# Mutating a nanobody against a bacterial GAF domain protein

The target is a bacterial protein containing a GAF domain, and the sequence used here may be only one domain of it. The binder is a nanobody (VHH). All structures and binding outcomes below come from computation, and none has been measured.

Target sequence: MVLDAIRGVLESMEPRRVKAERVADLIRRSCGYRWVGLYDVDRDKIAIIGWSGPGAPAYLRFPASKGLSGSAVRTRTTVVVNDVTADPRYLTAFGSTRSEMIVPVLDPATGSAIGTIDVESEHVNAFKDEDRALVEQCALVSAPLFIGRVVG

Starting nanobody: QVQLVETGGGLVQPGGSLRLSCAASGFTSGIIYTGWARQVPGKGLEWVSYIFKSGYAVLQDSVKGRFTISRDNAKSTVYLQMNSLKPEDTAVYYCATLLFDSKTKRLSVSWGQGTQVTVSS

Predicted complex (target, then binder):
């Protein structure tokens, strides 16, 4: 259901930023997450494309080597932090964020990390295997949105 | 399960054109998008283009204006029209799909066998 809705957004004629905001909103509302963001990734930098939630992230752009997002990109695997207050890698916090999941968007043809989907919750231990699997599938459907971009 | 067969590769001079075809058979109703990637000699695999069943498409910046991707839904076939070919376009071109299996609720990627494109004087 959410995967079909994401596909429909990607196939629309809307600007890329608007598509990213709508995809973020679909993911956020589907599972009741506090905040969802879609980020571009290149060799040097990670930069926000669009988000859904109570407010803008503290860092719109940051080095690809930094934080939980940098870990997800480098390893090409999903990073889940069950309590962000205990993890020194956490770069971005809304005051109420307690757990975070960063899902790399992998190019299905090359396996390269071309983006991330960042999901935040007010609750510790918010992300189960089912959440990870679902958002990873959202990332696969969304990959064409991220492809061919250079973070400037 | 989907099988993909690429055709249309060959040898062409710089400035020439080729049209690649990717014919899908089997469970084609589960295809979400289909794309082309290429293996350039001495380089890794790089994406070229993707197309959704609606016709919405994305192309790599280096081929925009020269390549066009299209589809014929009745034939379950995707085409890559390559114009103004350059030596750096020389590669094995692979067709790939993202496929959704409604029974398992899982996504998978299927690949074709590849077709050689050589751009040379």
């Amino acid at each position: 259901m959410v995967l079909d809705a994401i596909r429909g957004v990607l196939e629309s004629m809307e600007p890329r930023r608007v598509k990213a905001e709508r995809v973020a909103d679909l993911i956020r509302r589907s599972c009741g997450y506090r905040w969802v963001g879609l980020y571009d990734v290149d060799r040097d930098k990670i930069a926000i494309i669009g988000w859904s939630g109570p407010g803008a992230p503290a860092y719109l752009r940051f080095p690809a080597s930094k934080g939980l997002s940098g870990s997800a990109v480098r390893t090409r695997t999903t990073v889940v932090v069950n309590d962000v207050t205990a993890d020194p890698r956490y770069l971005t916090a809304f005051g109420s964020t307690r757990s975070e999941m960063i899902v790399p968007v992998l190019d299905p043809a090359t396996g390269s990390a071309i983006g991330t989907i960042d999901v935040e919750s007010e609750h510790v231990n918010a992300f189960k295997d089912e959440d990870r699997a679902l958002v990873e599938q959202c990332a696969l459907v969304s990959a064409p949105l991220f492809i061919g971009r250079v973070v400037g | 399960q989907v099988q993909l067969v690429e055709t249309g590769g060959g040898l062409v001079q710089p400035g020439g054109s080729l049209r690649l075809s990717c014919a899908a058979s089997g469970f084609t109703s589960g295809i979400i998008y289909t794309g082309w990637a290429r293996q350039v000699p001495g380089k890794g695999l790089e994406w070229v283009s993707y197309i959704f069943k609606s016709g919405y498409a994305v192309l790599q910046d280096s081929v925009k204006g020269r390549f066009t991707i299209s589809r014929d839904n009745a034939k379950s076939t995707v085409y890559l029209q390559m114009n103004s070919l350059k030596p750096e376009d020389t590669a094995v071109y692979y067709c790939a799909t993202l496929l959704f299996d409604s029974k398992t609720k899982r996504l998978s990627v299927s690949w074709g066998q590849g077709t050689q494109v050589t751009v040379s004087s």

Residues are numbered sequentially along each chain, not by an antibody convention. The target's site is largely helical, with L3, R7, L10, E11 and K19 from early in the chain beside Q137, L140, V141 and P144 from near its end. Strand residue D107 and loop residues P108, A109 and I147 border this surface.

The nanobody covers the site with all three CDR loops and some framework. Each mutant is built on, and compared with, the working design, meaning the best so far. All mutations are in the nanobody.

## L98->P, F100->N and L107->P

This triple CDR3 mutant is expected to be a much weaker binder. Originally, L98 and L107 cover the target's L140, V141 and Q137, while F100 rests on target L3. In the mutant the pose shifts, the mutated positions give up target V141 and L3, and the nanobody's Y50 loses its hydrogen bond to target D107. Two prolines may distort the loop, and asparagine is a poor partner for leucine, but these effects cannot be separated.

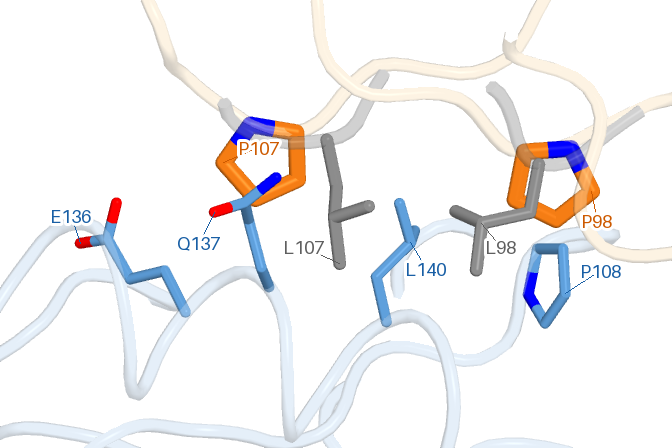
L107->P and L98->P near target P108, E136, Q137 and L140, with the old binder laid onto the new pose, old side chains gray, new ones orange and target residues blue. Here and below, any dashes link polar atoms that lie close in one sampled model; the discussion ignores those that don't recur across predictions.

## F52->V

This CDR2 mutation is predicted to be strongly deleterious. The F52 ring lies against target R7, L10, E11 and P144, whereas valine reaches only E11. Nearby, the nanobody's Y56 loses its hydrogen bond to target K19. The position seems to need a broad side chain that spans both parts of the helical surface.

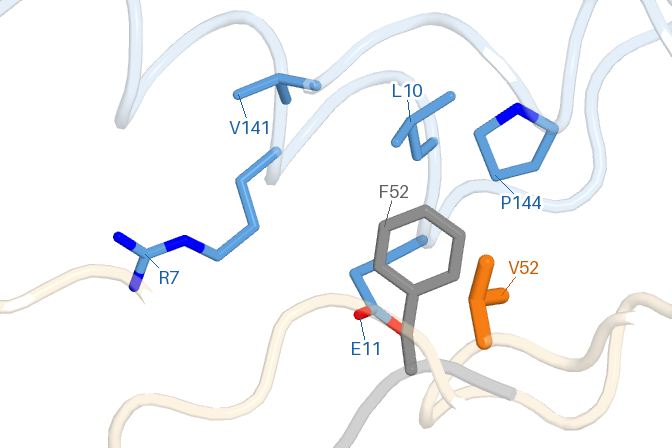
F52->V with target R7, L10, E11, V141 and P144.

## L107->M

Methionine at this CDR3 position is predicted to be beneficial, and the mutant becomes the working design. Leucine touches target Q137 and L140. Methionine keeps both and adds L3 and V141, while the backbone of the nanobody's K105 gains a hydrogen bond to target Q137. A flexible, unbranched side chain probably settles more easily into this mostly nonpolar patch.

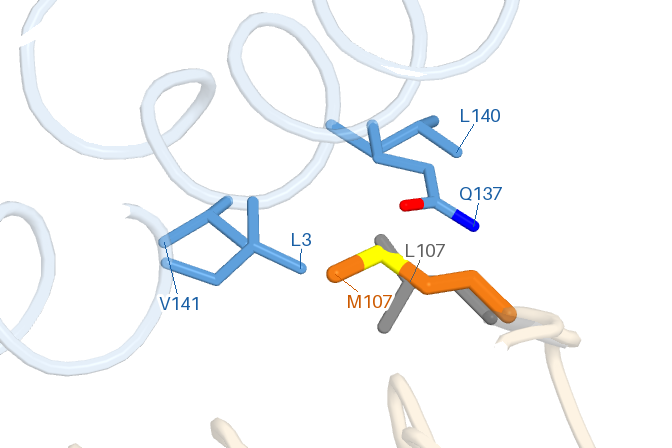
L107->M with target L3, Q137, L140 and V141.

## Y50->L

A weaker binder is expected from this CDR2 mutation, so Y50 stays. Tyrosine lies against target P108, P144 and I147, and leucine retains only P144. Aromatic rings pack well on prolines, and leucine, although hydrophobic, appears too small to bridge these residues.

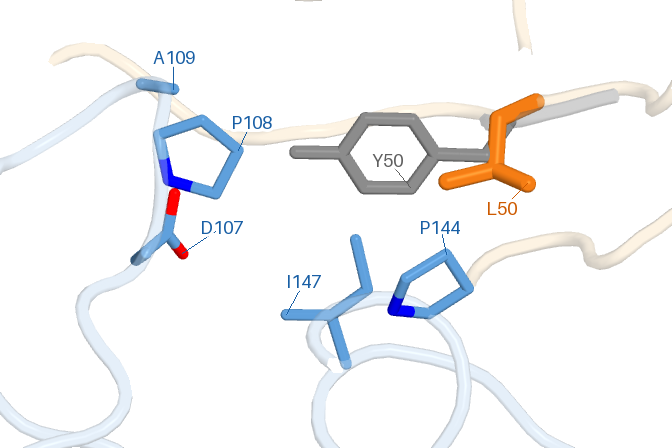
Y50->L with target D107, P108, A109, P144 and I147.

## Y33->N, S54->R and F100->M

Together these mutations are predicted to be severely deleterious. In the working design, Y33 in CDR1 covers target V141 and P144 and hydrogen-bonds to the backbone of target L140. S54 in CDR2 sits against target E11, and F100 against target L3. The mutant cannot be placed reliably on the target, so its contacts are unknown. Arginine might seem a natural partner for glutamate, but any such benefit fails to rescue this combination.

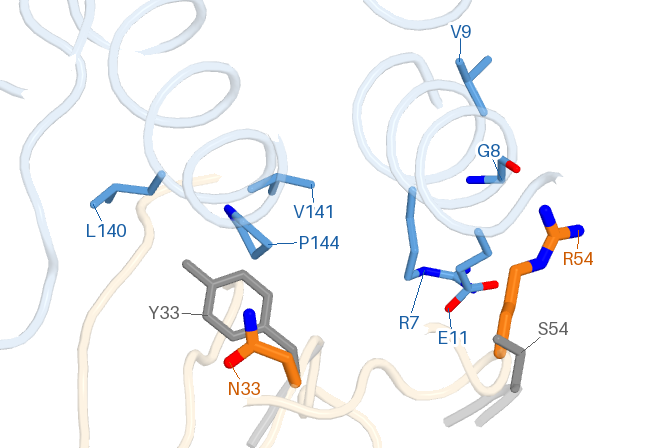
Y33->N and S54->R overlaid on the working design's pose, with target R7, E11, L140, V141 and P144.

## Y33->F, K105->Y and M107->L

The model expects this mutant to bind far more weakly. Lacking the hydroxyl, F33 makes no hydrogen bond to target L140 and touches only P144. Y105 reaches target L3, but the backbone bond from this position to target Q137 disappears, and L107 holds only target L140 and V141. Losing two polar anchors is a plausible cause, although no single mutation can be blamed.

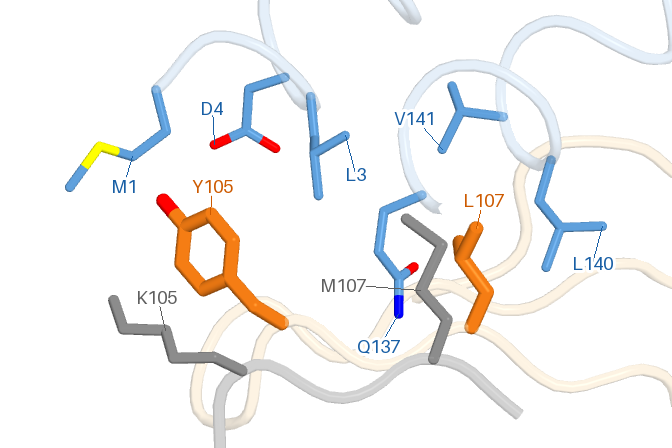
M107->L and K105->Y with target L3, Q137, L140 and V141.

## I32->F, Y33->L and F52->Y

This combination is predicted to be highly deleterious. In CDR1, I32 touches target V141, whereas F32 lies against R7, L10, E11 and P144, the very target residues that F52 covers in the working design. The pose shifts, Y52 lacks the contact with target R7, and L33 keeps only target P144, with no hydrogen bond. The new ring at 32 may be competing for an occupied surface instead of extending the interface.

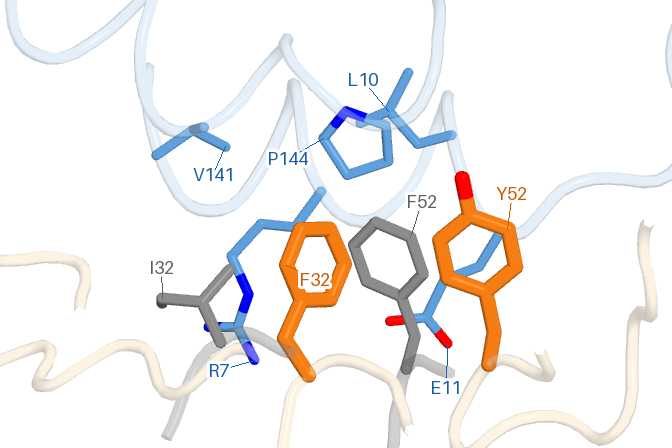
F52->Y and I32->F with target R7, L10, E11, V141 and P144.

## Y33->L, S54->N and M107->L

Predicted binding is much weaker for this mutant, and no dependable pose emerges. It removes the hydroxyl that ties Y33 to target L140, enlarges the residue beside target E11, and replaces the methionine on the target's L140 and V141 patch. Any of these could contribute.

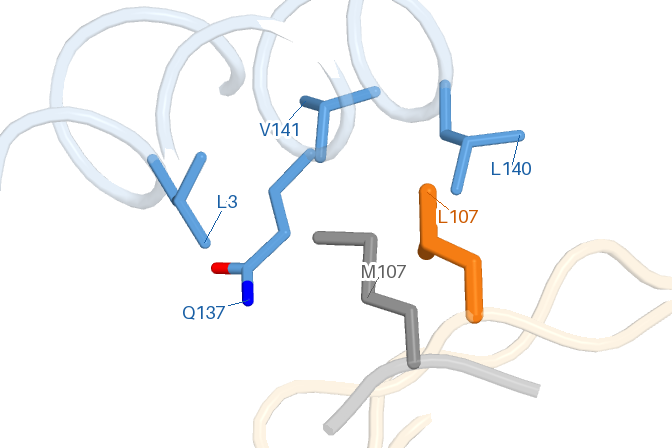
M107->L with target L3, Q137, L140 and V141.

## Y33->D

On its own, this mutation is predicted to be strongly deleterious. Aspartate abandons tyrosine's contacts with target L140, V141 and P144 and forms a salt bridge with target R7. The pose shifts, adding a salt bridge between the nanobody's K53 and target D4 but pulling Y50 off target P108 and I147. The new charge pairs apparently cannot repay the loss of aromatic packing and the backbone hydrogen bond.

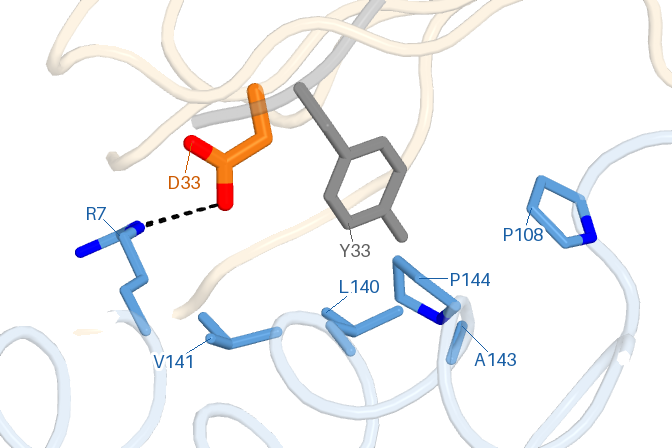
Y33->D with target R7, P108, L140, V141, A143 and P144.

## S54->M

The single mutant is expected to be a far weaker binder. Serine fits closely against target E11, and with methionine the model finds no convincing arrangement of the complex. The site probably has little room here, which would also fit the results for mutants carrying arginine or asparagine.

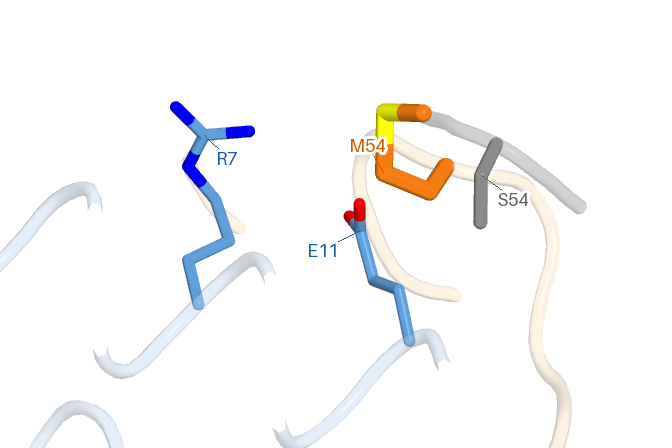
S54->M overlaid on the working design's pose, with target R7 and E11.

## K53->H, F100->Y and R106->D

These mutations are jointly predicted to be beneficial, and all three pass into the working design. Before and after, position 53 in CDR2 only grazes target E11, position 106 in CDR3 only grazes target Q137, and the ring at 100 rests on target L3. Elsewhere in the nanobody, S54 gains a hydrogen bond to target E11 and V109 meets target P108, while M107 loses target L3. Small adjustments of the loops or the reduced positive charge may help, but the contacts single out no one mutation.

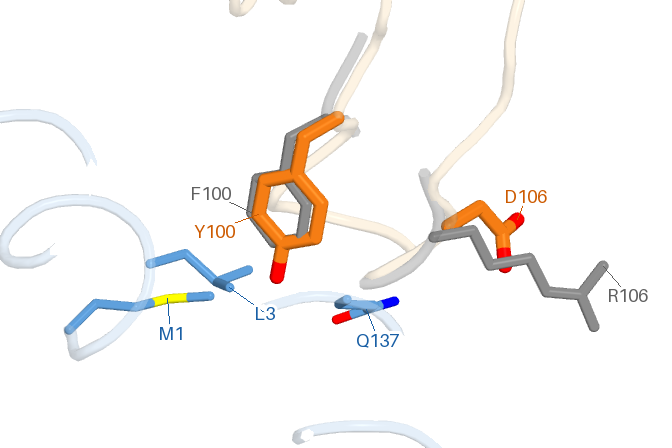
F100->Y and R106->D with target M1, L3 and Q137.

## M107->L

Restoring leucine is predicted to be deleterious, so methionine stays. Both side chains touch target Q137, L140 and V141, and the contacts therefore do not explain the difference. Still, methionine is now favored in two backgrounds, which suggests that its advantage lies in finer fit and does not depend on reaching target L3.

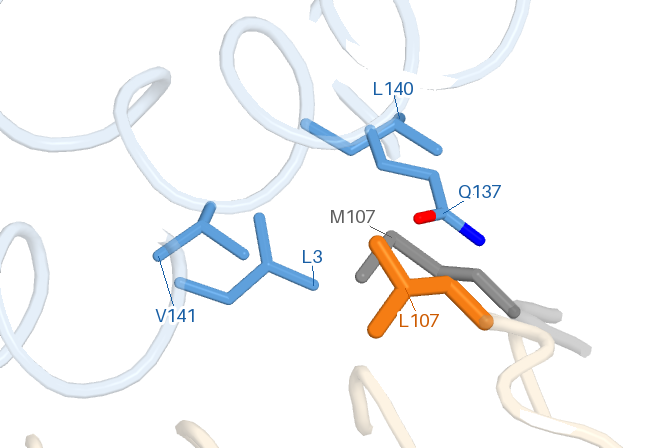
M107->L with target L3, Q137, L140 and V141.

## H53->Y, S54->Y and K105->Q

A much weaker binder is expected here, and its position on the target is uncertain. In the working design, H53 is peripheral, S54 hydrogen-bonds to target E11, and the K105 backbone bonds to target Q137. A bulky ring at 54 is a likely culprit given the result for methionine, though the other mutations may contribute.

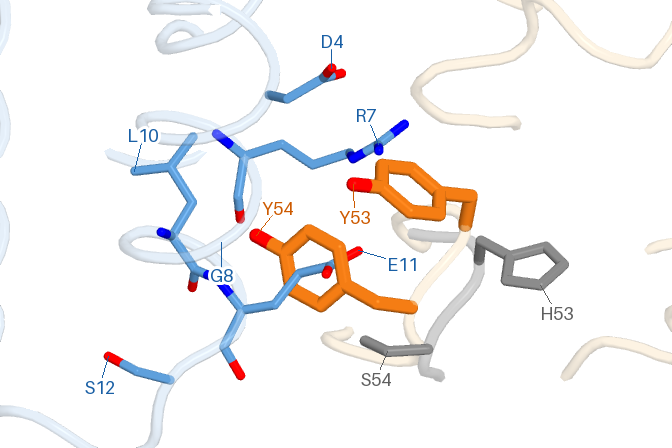
S54->Y and H53->Y overlaid on the working design's pose, with target D4, R7, G8, L10, E11 and S12.

## I32->Q, K105->T and V109->W

The predicted effect of this set is strongly deleterious. Q32 hydrogen-bonds to target R7, which isoleucine only brushes, and T105 preserves the backbone bond to target Q137. W109 in CDR3 lies on target P108, as valine does. However, the nanobody's Y33 loses target P108, and Y50 loses its hydrogen bonds to target D107 and the A109 backbone. Tryptophan may crowd this loop, though it is not tested alone.

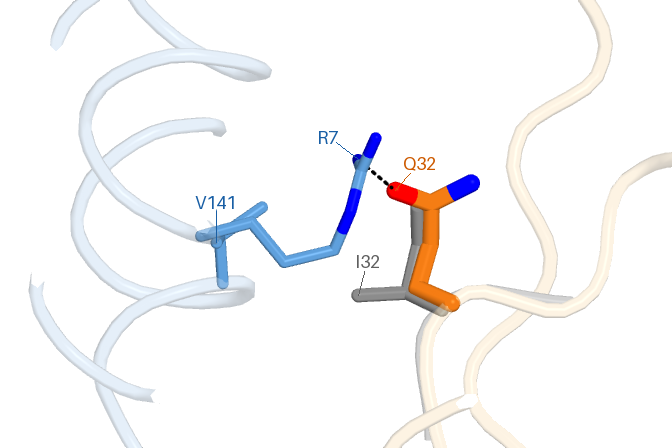
I32->Q with target R7 and V141.

## V58->N, Y100->F and K105->Y

This mutant is expected to bind much more weakly, and no trustworthy pose is found. In the working design, V58 in CDR2 lightly touches target P144 and I147, Y100 rests on target L3, and the K105 backbone bonds to target Q137. Phenylalanine at 100 is compatible with earlier working designs, so suspicion falls more on the polar residue at 58 or the ring at 105.

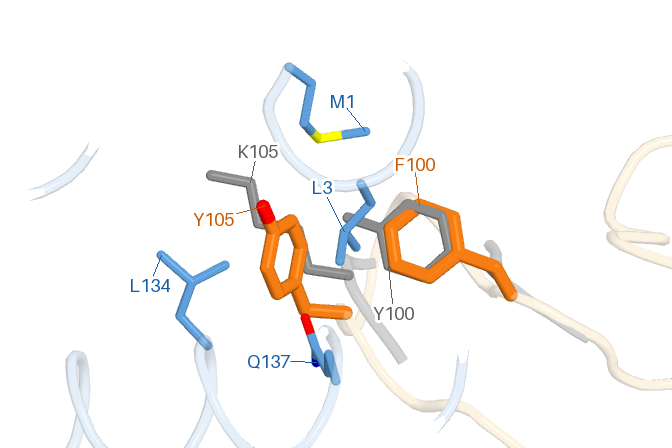
Y100->F and K105->Y with target M1, L3, L134 and Q137.

## What the target wants from a binder

The best design carries K53->H, F100->Y, R106->D and L107->M. It is expected to be a stronger binder than the starting nanobody, and its interface is predicted with confidence.

Final nanobody: QVQLVETGGGLVQPGGSLRLSCAASGFTSGIIYTGWARQVPGKGLEWVSYIFHSGYAVLQDSVKGRFTISRDNAKSTVYLQMNSLKPEDTAVYYCATLLYDSKTKDMSVSWGQGTQVTVSS

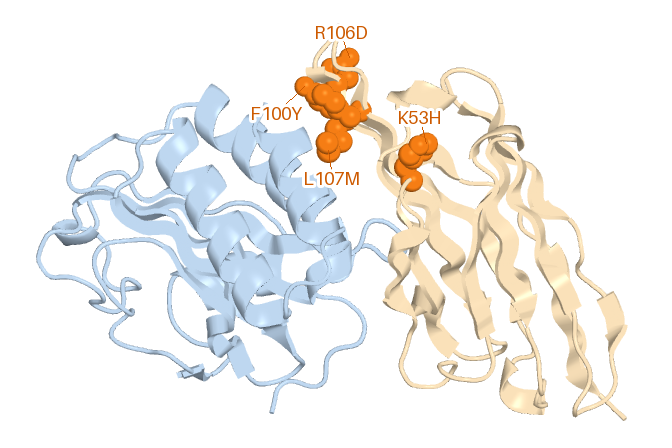
The whole final complex, with the target pale blue, the nanobody pale orange and side chains that differ from the start as orange spheres.

The predictions favor an aromatic core around target P144. Nanobody position 33 prefers tyrosine, which combines packing with a hydrogen bond to the backbone of target L140. Tyrosine at 50 spans target P108, P144 and I147 and bonds to D107 and A109, while phenylalanine at 52 covers target R7, L10, E11 and P144. Beside them, the models favor a small serine at 54 against target E11, and the nanobody's Y56 bonds to target K19.

In CDR3, methionine is preferred to leucine at 107, joining L98 on target L140 and V141. The best design also has a ring at 100 on target L3 and a backbone bond from 105 to target Q137. H53, Y100 and D106 are supported only as a group.

The predictions argue against shrinking the core aromatics, enlarging position 54, or trading packing for a salt bridge to target R7. Prolines in CDR3 and bulky rings at 32, 105 or 109 also fare poorly, although these appear only alongside other mutations.